The binder covered a largely helical surface of a Shewanella plasmid stabilization system protein, where hydrophobic patches lay among acidic side chains and beside an exposed strand edge. All structures and effects on binding described here were computed predictions, not laboratory measurements.

Target sequence: MSVVKLEYTKTFEDTVNSAISHYSQWNEEIAVIERIEAVIDAFEVSVMQNPLSHSLCQELVELGVTQVRHAIKEDFRILYEVSYVSGEVLITVLLFLSQRQSIQNQLINHCLVYK

Starting minibinder, 91 residues: GEEEEEEEEEELKQQLLLIFFQLLGEAAFNYIRRELGVDDDDDDDVISRFVSLSLSDARALLRRAVKAVLKGSPRRSRREFRRAFRALRRR

A model of the two together, with the target as the first chain:
Amino acid sequence: MSVVKLEYTKTFEDTVNSAISHYSQWNEEIAVIERIEAVIDAFEVSVMQNPLSHSLCQELVELGVTQVRHAIKEDFRILYEVSYVSGEVLITVLLFLSQRQSIQNQLINHCLVYK
Amino acid sequence: GEEEEEEEEEELKQQLLLIFFQLLGEAAFNYIRRELGVDDDDDDDVISRFVSLSLSDARALLRRAVKAVLKGSPRRSRREFRRAFRALRRR
Repeated sequence: MSVVKLEYTKTFEDTVNSAISHYSQWNEEIAVIERIEAVIDAFEVSVMQNPLSHSLCQELVELGVTQVRHAIKEDFRILYEVSYVSGEVLITVLLFLSQRQSIQNQLINHCLVYK
Repeated sequence: GEEEEEEEEEELKQQLLLIFFQLLGEAAFNYIRRELGVDDDDDDDVISRFVSLSLSDARALLRRAVKAVLKGSPRRSRREFRRAFRALRRR
């Protein structure tokens, strides 16, 4: 039986905090935190049972990055990577995306303003 | 014709850049800006220089930026992360 370990990157933590700050503008902060926590909990359960249960992130595959998977839950994406080291499975959690908020901010800041 | 192919490549490169920003945000843009040698205040020059790259070079640059942002980031154990997350509830 393989041991499955989880670790999180600083980038993931930063993007979670950004999502909390964003949604707290229109919602109770504790409710936002609880919802995001539930998404992270469900993600952890699924990948601890089967690290490969979620598909590759096709946007990154198109760039030649072929080892990053994404879990989609309630309008959020969690990007992660699976590594195999000395009979252990290491899941590195890379990015927390709020698709609606992230996409709108990118369009406003880099495409609509400059185009 | 040739003009149509050039416009299609430019559109493809712009779409790749937009998809990239949808995923990775400002940190990845700053990496690309530094790689292209563009001043901090000239975001339009970043887009212009990126579009002037060949499609192959544009993809390679984005691939490098993805790797730098995702793989260069410090790591935290699950315990450390969840402790920090629980602390948010007390603020």

At the start, binder helices 1 and 4 lay against the patch around target Leu60 and Leu63. Binder residues 73 to 76 hydrogen-bonded to the backbone around target Tyr8 and Lys10, and helix 5 presented phenylalanines to hydrophobic residues and arginines to acidic ones. Each mutant was made from, and compared with, the best design so far, termed the incumbent.

The first mutant changed leucine 23 to histidine, phenylalanine 81 to lysine and arginine 89 to glutamate, and was predicted to bind far worse than the starting design. Binder Leu23 had contacted target Leu60, Phe81 had nestled against target Tyr8, Phe12 and Ile40, and Arg89 had paired with target Glu34 and Glu37. The mutant could not be placed reliably on the target. Lost hydrophobic contact and charge repulsion were both plausible causes.

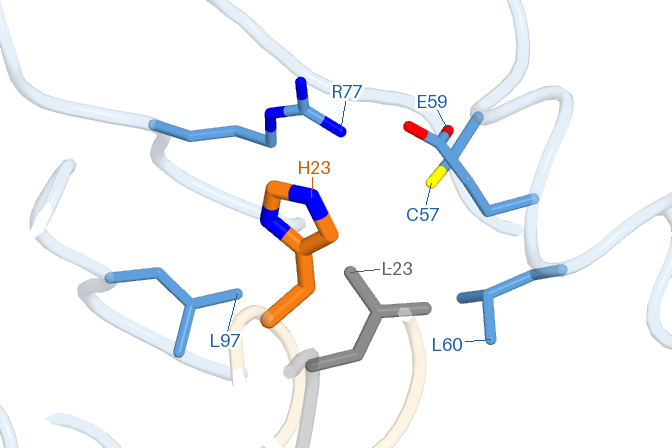
Leucine 23 to histidine, with the old side chain gray, the new one orange, and target residues including Glu59, Leu60 and Leu97 blue. Only one of the repeated predictions is pictured each time, with dashes for its possible hydrogen bonds; some don't hold up in repeat predictions, and the text doesn't count them.

The predicted effect of changing glutamine 22 to asparagine, aspartate 43 to proline and lysine 71 to tyrosine was positive. In helix 4, Lys71 had only grazed target Glu81, whereas Tyr71 hydrogen-bonded to it and rested on target Leu94, a mixed site that plausibly suited a ring with a polar tip. Binder Asn22 also met target Gln104, while Pro43 made no lasting contact. Their contributions could not be separated, and all three mutations entered the incumbent.

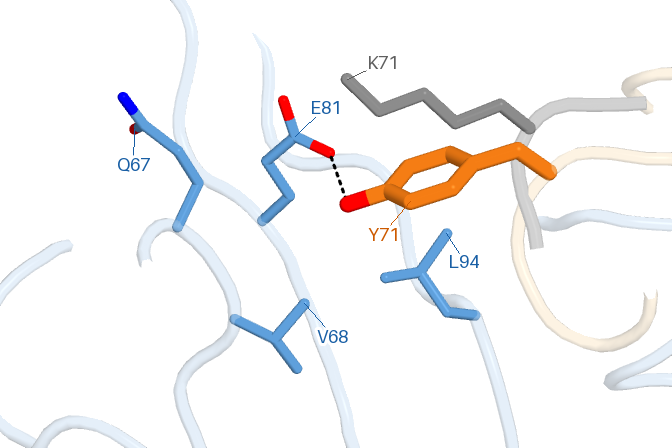
Lysine 71 to tyrosine, with target Gln67, Val68, Glu81 and Leu94.

A mutant combining isoleucine 47 to threonine, arginine 75 to leucine and phenylalanine 85 to tryptophan was expected to bind about as tightly as the incumbent. Binder Leu75 gave up the salt bridge to target Glu7 but stayed against that strand, Trp85 additionally reached target Ile40, and Thr47 lost a marginal contact. The effects may have been small or offsetting, and the incumbent was retained.

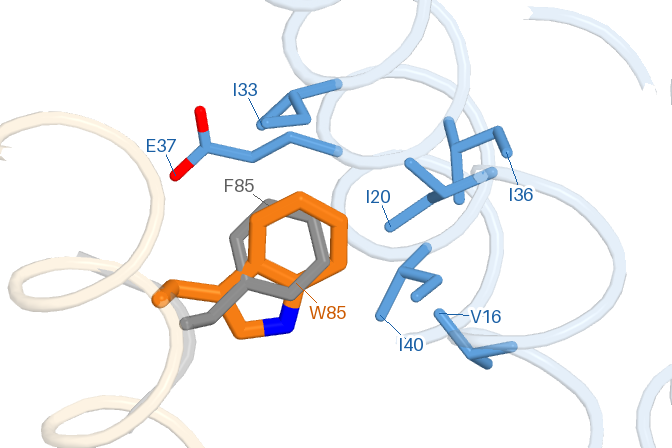
Phenylalanine 85 to tryptophan, with target Val16, Ile33, Ile36, Glu37 and Ile40.

With glutamine 15 to arginine and leucine 18 to arginine, both in helix 1, the modelled interface bound far better. Previously unengaged, position 15 now formed a salt bridge with target Glu62, while position 18 shifted from target Leu107 and Ile108 to Leu112. Binder Leu16 and Ile19 also gained contact with target Leu63. Charge pairing and a reseated helix probably contributed, and the pair was carried forward.

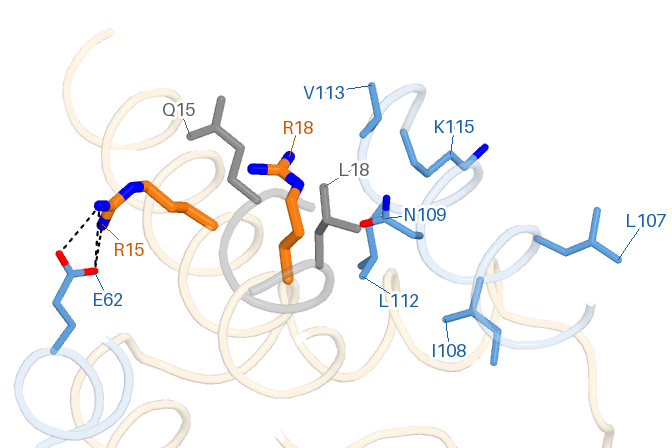
Glutamine 15 and leucine 18 to arginine, with target Glu62, Leu107, Ile108 and Leu112.

For phenylalanine 21 to tryptophan, proline 74 to glutamate and arginine 82 to serine, the computed strength of binding shrank sharply. Binder Phe21 had lain against target Asn105, Ile108 and Asn109, but the larger tryptophan hardly met the target. Binder Ser82 lost the salt bridges to target Glu37, Asp41 and Glu44, and Glu74 kept only the backbone hydrogen bond to target Lys10. Any of these losses could have mattered, and the mutant was discarded.

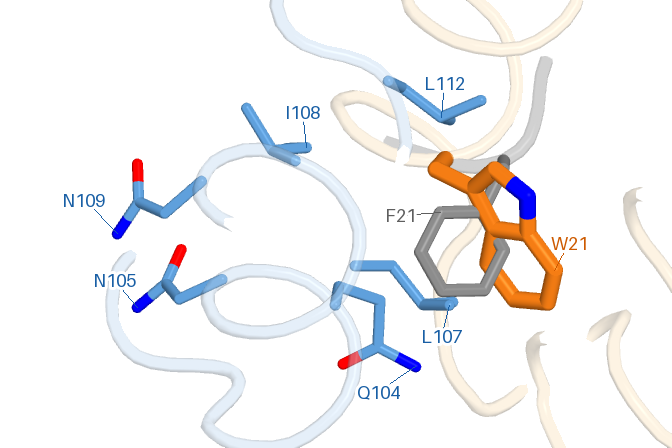
Phenylalanine 21 to tryptophan, with target Gln104, Asn105, Ile108 and Asn109.

According to the prediction, arginine 89 to glycine made the binder no better or worse at holding the target. Late in helix 5, the arginine had touched target Ile30 and paired with Glu37, whereas glycine only skimmed the surface. That salt bridge appeared dispensable, and the incumbent stood.

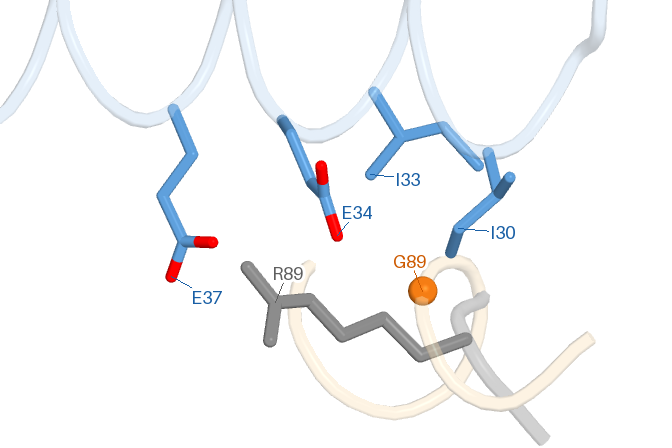
Arginine 89 to glycine, with target Ile30, Ile33, Glu34 and Glu37.

The mutant carrying asparagine 22 to aspartate, glutamate 26 to glutamine and leucine 70 to methionine was predicted to bind far worse. Binder Gln26 lost the hydrogen bond to target Gln104, and Asp22 remained at the fringe. Binder Met70 kept target Leu94 but exchanged Leu95 for Leu60 and Val68. The relocated charge or the altered hydrophobic fit may have been responsible, and none of the mutations was kept.

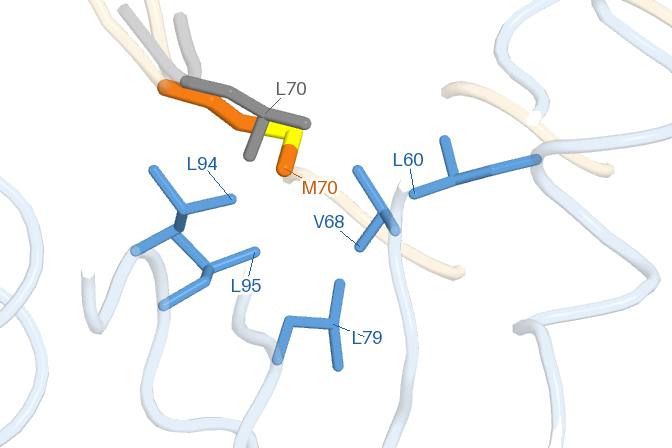
Leucine 70 to methionine, with target Leu60, Val68, Leu94 and Leu95.

The computed effect of tyrosine 71 to phenylalanine with phenylalanine 85 to leucine was negative. Binder Phe71 spread onto target Val65, Gln67 and Val68 but, lacking the hydroxyl, could not hydrogen-bond to Glu81. The smaller Leu85 withdrew from target Val16, Ile33 and Ile36. This mutant alone could not distinguish the two losses, and it was set aside.

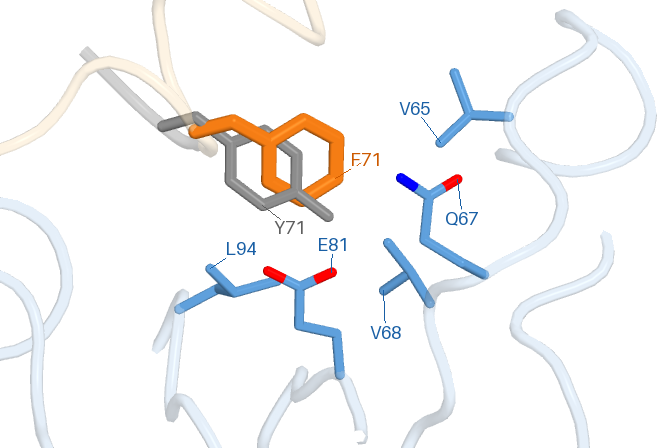
Tyrosine 71 to phenylalanine, with target Val65, Gln67, Val68, Glu81 and Leu94.

With arginine 18 to leucine and phenylalanine 21 to leucine, the binder was expected to bind more weakly than the incumbent. Binder Leu18 touched target Asn109 and Val113 in place of Leu112, and Leu21 lost the ring's contact with target Ile108. Helix 1 seemed to fit this target helix less snugly, and both mutations were dropped.

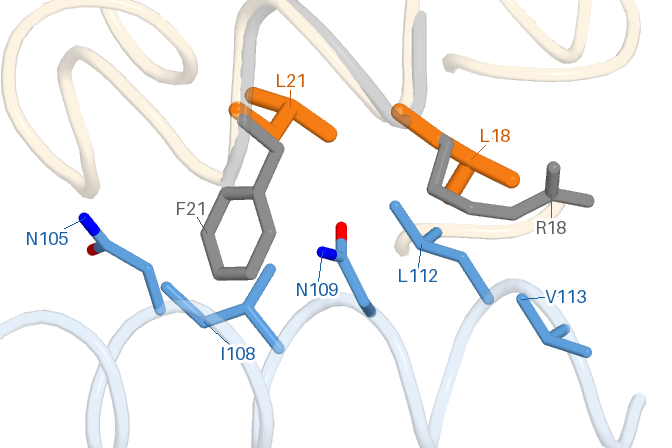
Arginine 18 and phenylalanine 21 to leucine, with target Asn105, Ile108, Asn109, Leu112 and Val113.

For phenylalanine 20 to leucine, the modelled interface bound better. Both side chains rested on target Leu63, so the direct contact did not explain the gain. The smaller residue may have let helix 1 settle differently, since binder Arg18 gained target Asn109 and binder Asn22 gained a backbone hydrogen bond to target Asn105, although some neighboring contacts lapsed. This mutant became the incumbent.

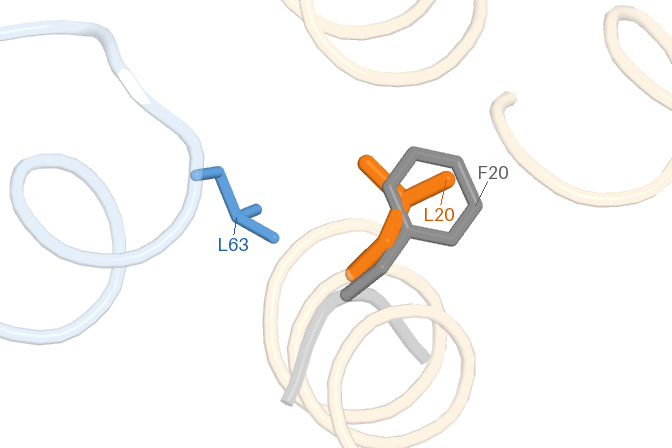
Phenylalanine 20 to leucine, with target Leu63.

With arginine 63 to lysine, the predicted strength of binding persisted. In helix 4, the arginine had leaned on target Gly64, whereas lysine kept the charge and only brushed that loop. The contact apparently contributed little, and the incumbent was unchanged.

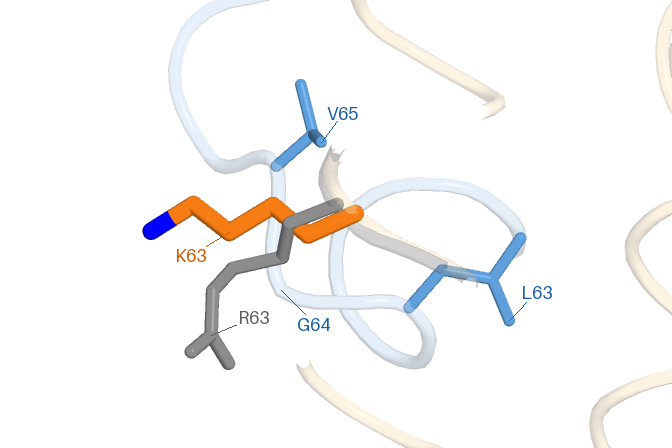
Arginine 63 to lysine, with target Leu63, Gly64 and Val65.

Phenylalanine 85 to leucine, on its own, left the binder's predicted hold on the target about the same. Contacts with target Val16, Ile33 and Ile36 again disappeared, leaving Glu37. This tolerance suggested that removing the binder's Tyr71 hydroxyl had caused the earlier paired loss, although the incumbent had since changed at position 20. Binder Phe85 was retained.

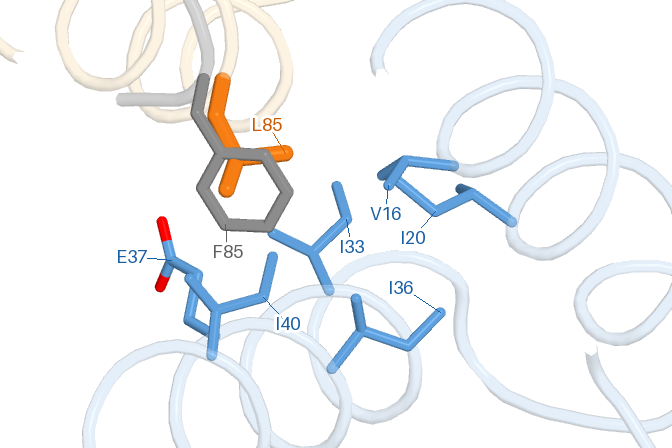
Phenylalanine 85 to leucine, with target Val16, Ile33, Ile36 and Glu37.

The mutant with leucine 62 to valine and lysine 67 to leucine was predicted to bind much as the incumbent did. These helix 4 positions had made little or no contact, and now Val62 met target Leu63 and Leu67 met target Val65. Added hydrophobic contact brought no evident benefit, perhaps because other contacts slipped, and neither mutation was adopted.

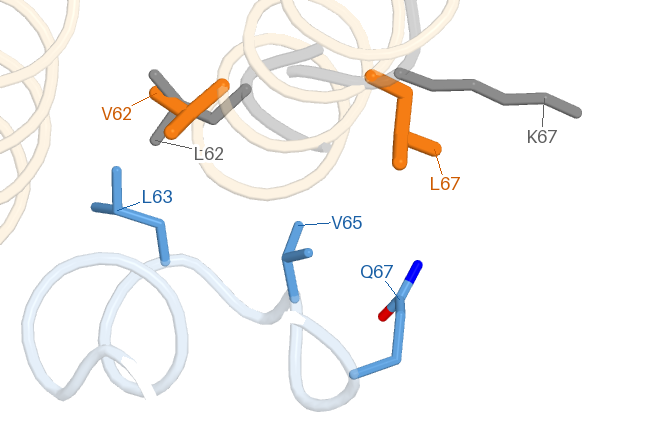
Leucine 62 to valine and lysine 67 to leucine, with target Leu63, Val65 and Gln67.

The predicted effect of leucine 24 to tyrosine was strongly negative. Binder Leu24 had scarcely reached the target, whereas tyrosine pressed against target Leu60 and Leu95. Meanwhile, binder Ile19 and Leu20 lost target Leu63, and Ile19 also lost target Glu62. The bulky ring probably wedged helix 1 away from this patch, and the mutation was rejected.

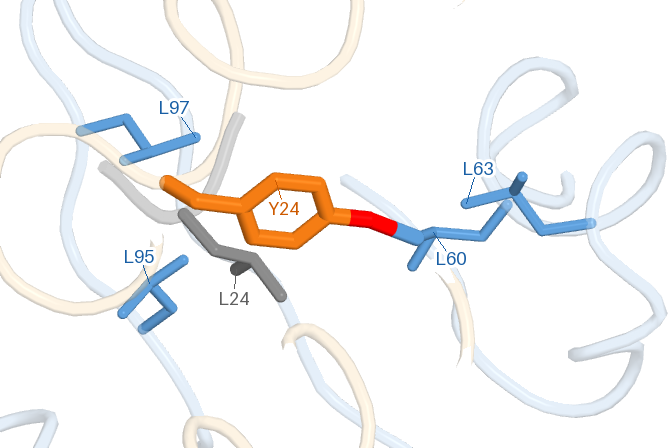
Leucine 24 to tyrosine, with target Leu60, Leu63, Leu95 and Leu97.

A mutant pairing arginine 82 to methionine with phenylalanine 85 to leucine was expected to bind about as tightly as the incumbent. Binder Met82 lay against target Glu44 without the former salt bridges, and Leu85 touched target Glu37 and Ile40. A new salt bridge from binder Arg86 to target Asp41 may have compensated. The incumbent remained in place.

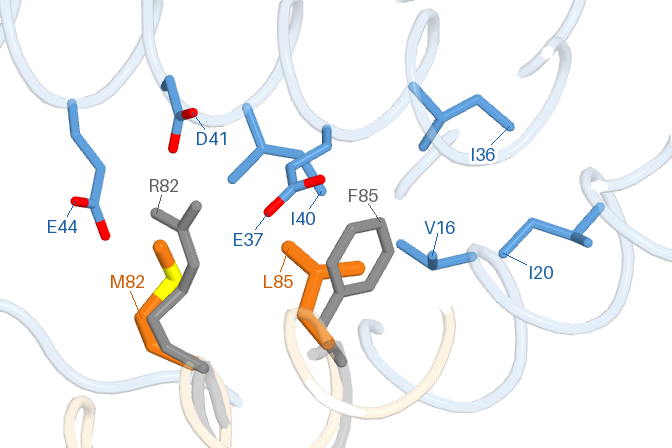
Arginine 82 to methionine and phenylalanine 85 to leucine, with target Glu37, Ile40, Asp41 and Glu44.

For arginine 90 to glycine, the modelled interface bound no differently. Neither residue, at the end of helix 5, engaged the target consistently, so there was presumably little to lose. The mutation was not carried forward.

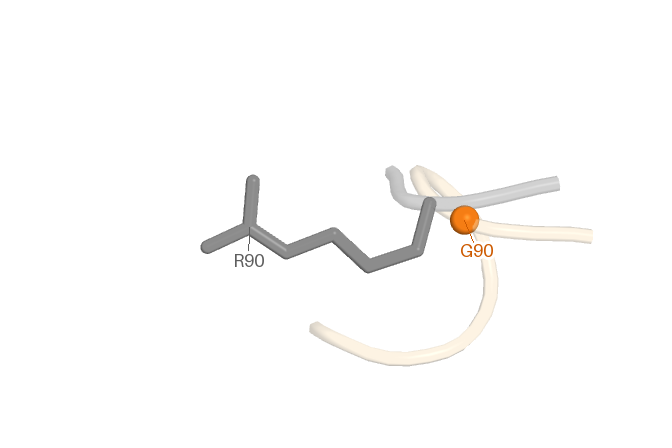
Arginine 90 to glycine, with no target residue near enough to be drawn.

With arginine 18 to phenylalanine and arginine 82 to lysine, the computed strength of binding held steady. Binder Phe18 traded target Leu112 for Val113 and made a backbone hydrogen bond to target Asn109. Binder Lys82 still paired with target Asp41 and Glu44, though no longer with Glu37. Neither position seemed to require arginine specifically, and the incumbent stayed.

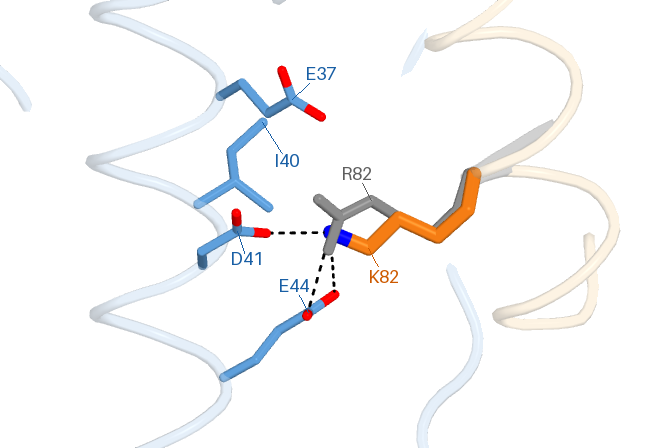
Arginine 82 to lysine, with target Glu37, Ile40, Asp41 and Glu44.

According to the prediction, arginine 15 to aspartate, isoleucine 19 to tyrosine and leucine 20 to isoleucine made the binder far worse at holding the target. Binder Asp15 lost the salt bridge to target Glu62, which its charge would tend to repel. Binder Tyr19 hydrogen-bonded to target Glu59 but left Glu62 and Leu63, while Ile20 still met target Leu63. Charge reversal and added bulk were both plausible causes, and the mutant was discarded.

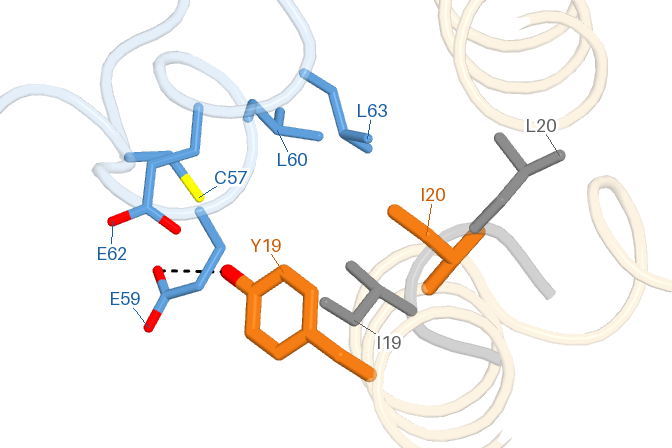
Isoleucine 19 to tyrosine and leucine 20 to isoleucine, with target Glu59, Leu60, Glu62 and Leu63.

The best design overall differed from the start by Arg15, Arg18, Leu20, Asn22, Pro43 and Tyr71. It was predicted to bind far better than the starting design, through a confidently modelled interface.

Final sequence: GEEEEEEEEEELKQRLLRILFNLLGEAAFNYIRRELGVDDDDPDDVISRFVSLSLSDARALLRRAVKAVLYGSPRRSRREFRRAFRALRRR

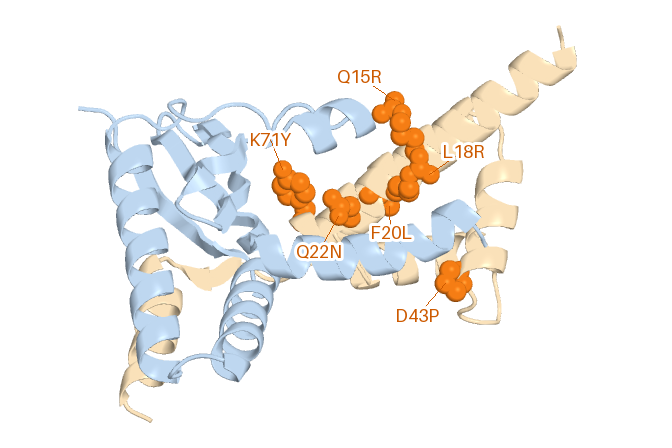
The whole final complex, with the target pale blue, the binder pale orange, and side chains that differ from the start as orange spheres.

Taken together, the predictions favored a binder whose helix 1 sat closely on target Glu62 and Leu63, with a positive residue at binder position 15, aliphatic residues at 19, 20 and 23, and phenylalanine at 21 facing target Ile108 and Leu112. In helix 4, they favored Leu70 against target Leu94 and Leu95, and a hydrogen-bonding Tyr71 beside target Glu81. Among these preferences, only leucine over phenylalanine at position 20 was isolated by a single mutation.

The favored interface also retained the backbone hydrogen bonds of binder residues 73 to 76, Phe81 against target Tyr8, Phe12 and Ile40, and a basic helix 5 opposite the target's acidic residues. Binder positions 63, 85, 89 and 90 tolerated the individual substitutions tried. The predictions argued against a bulky tyrosine at binder position 24 and, less certainly because the mutations came in groups, against acidic residues facing target glutamates, replacement of binder Phe21 or Phe81, and loss of the Tyr71 hydroxyl.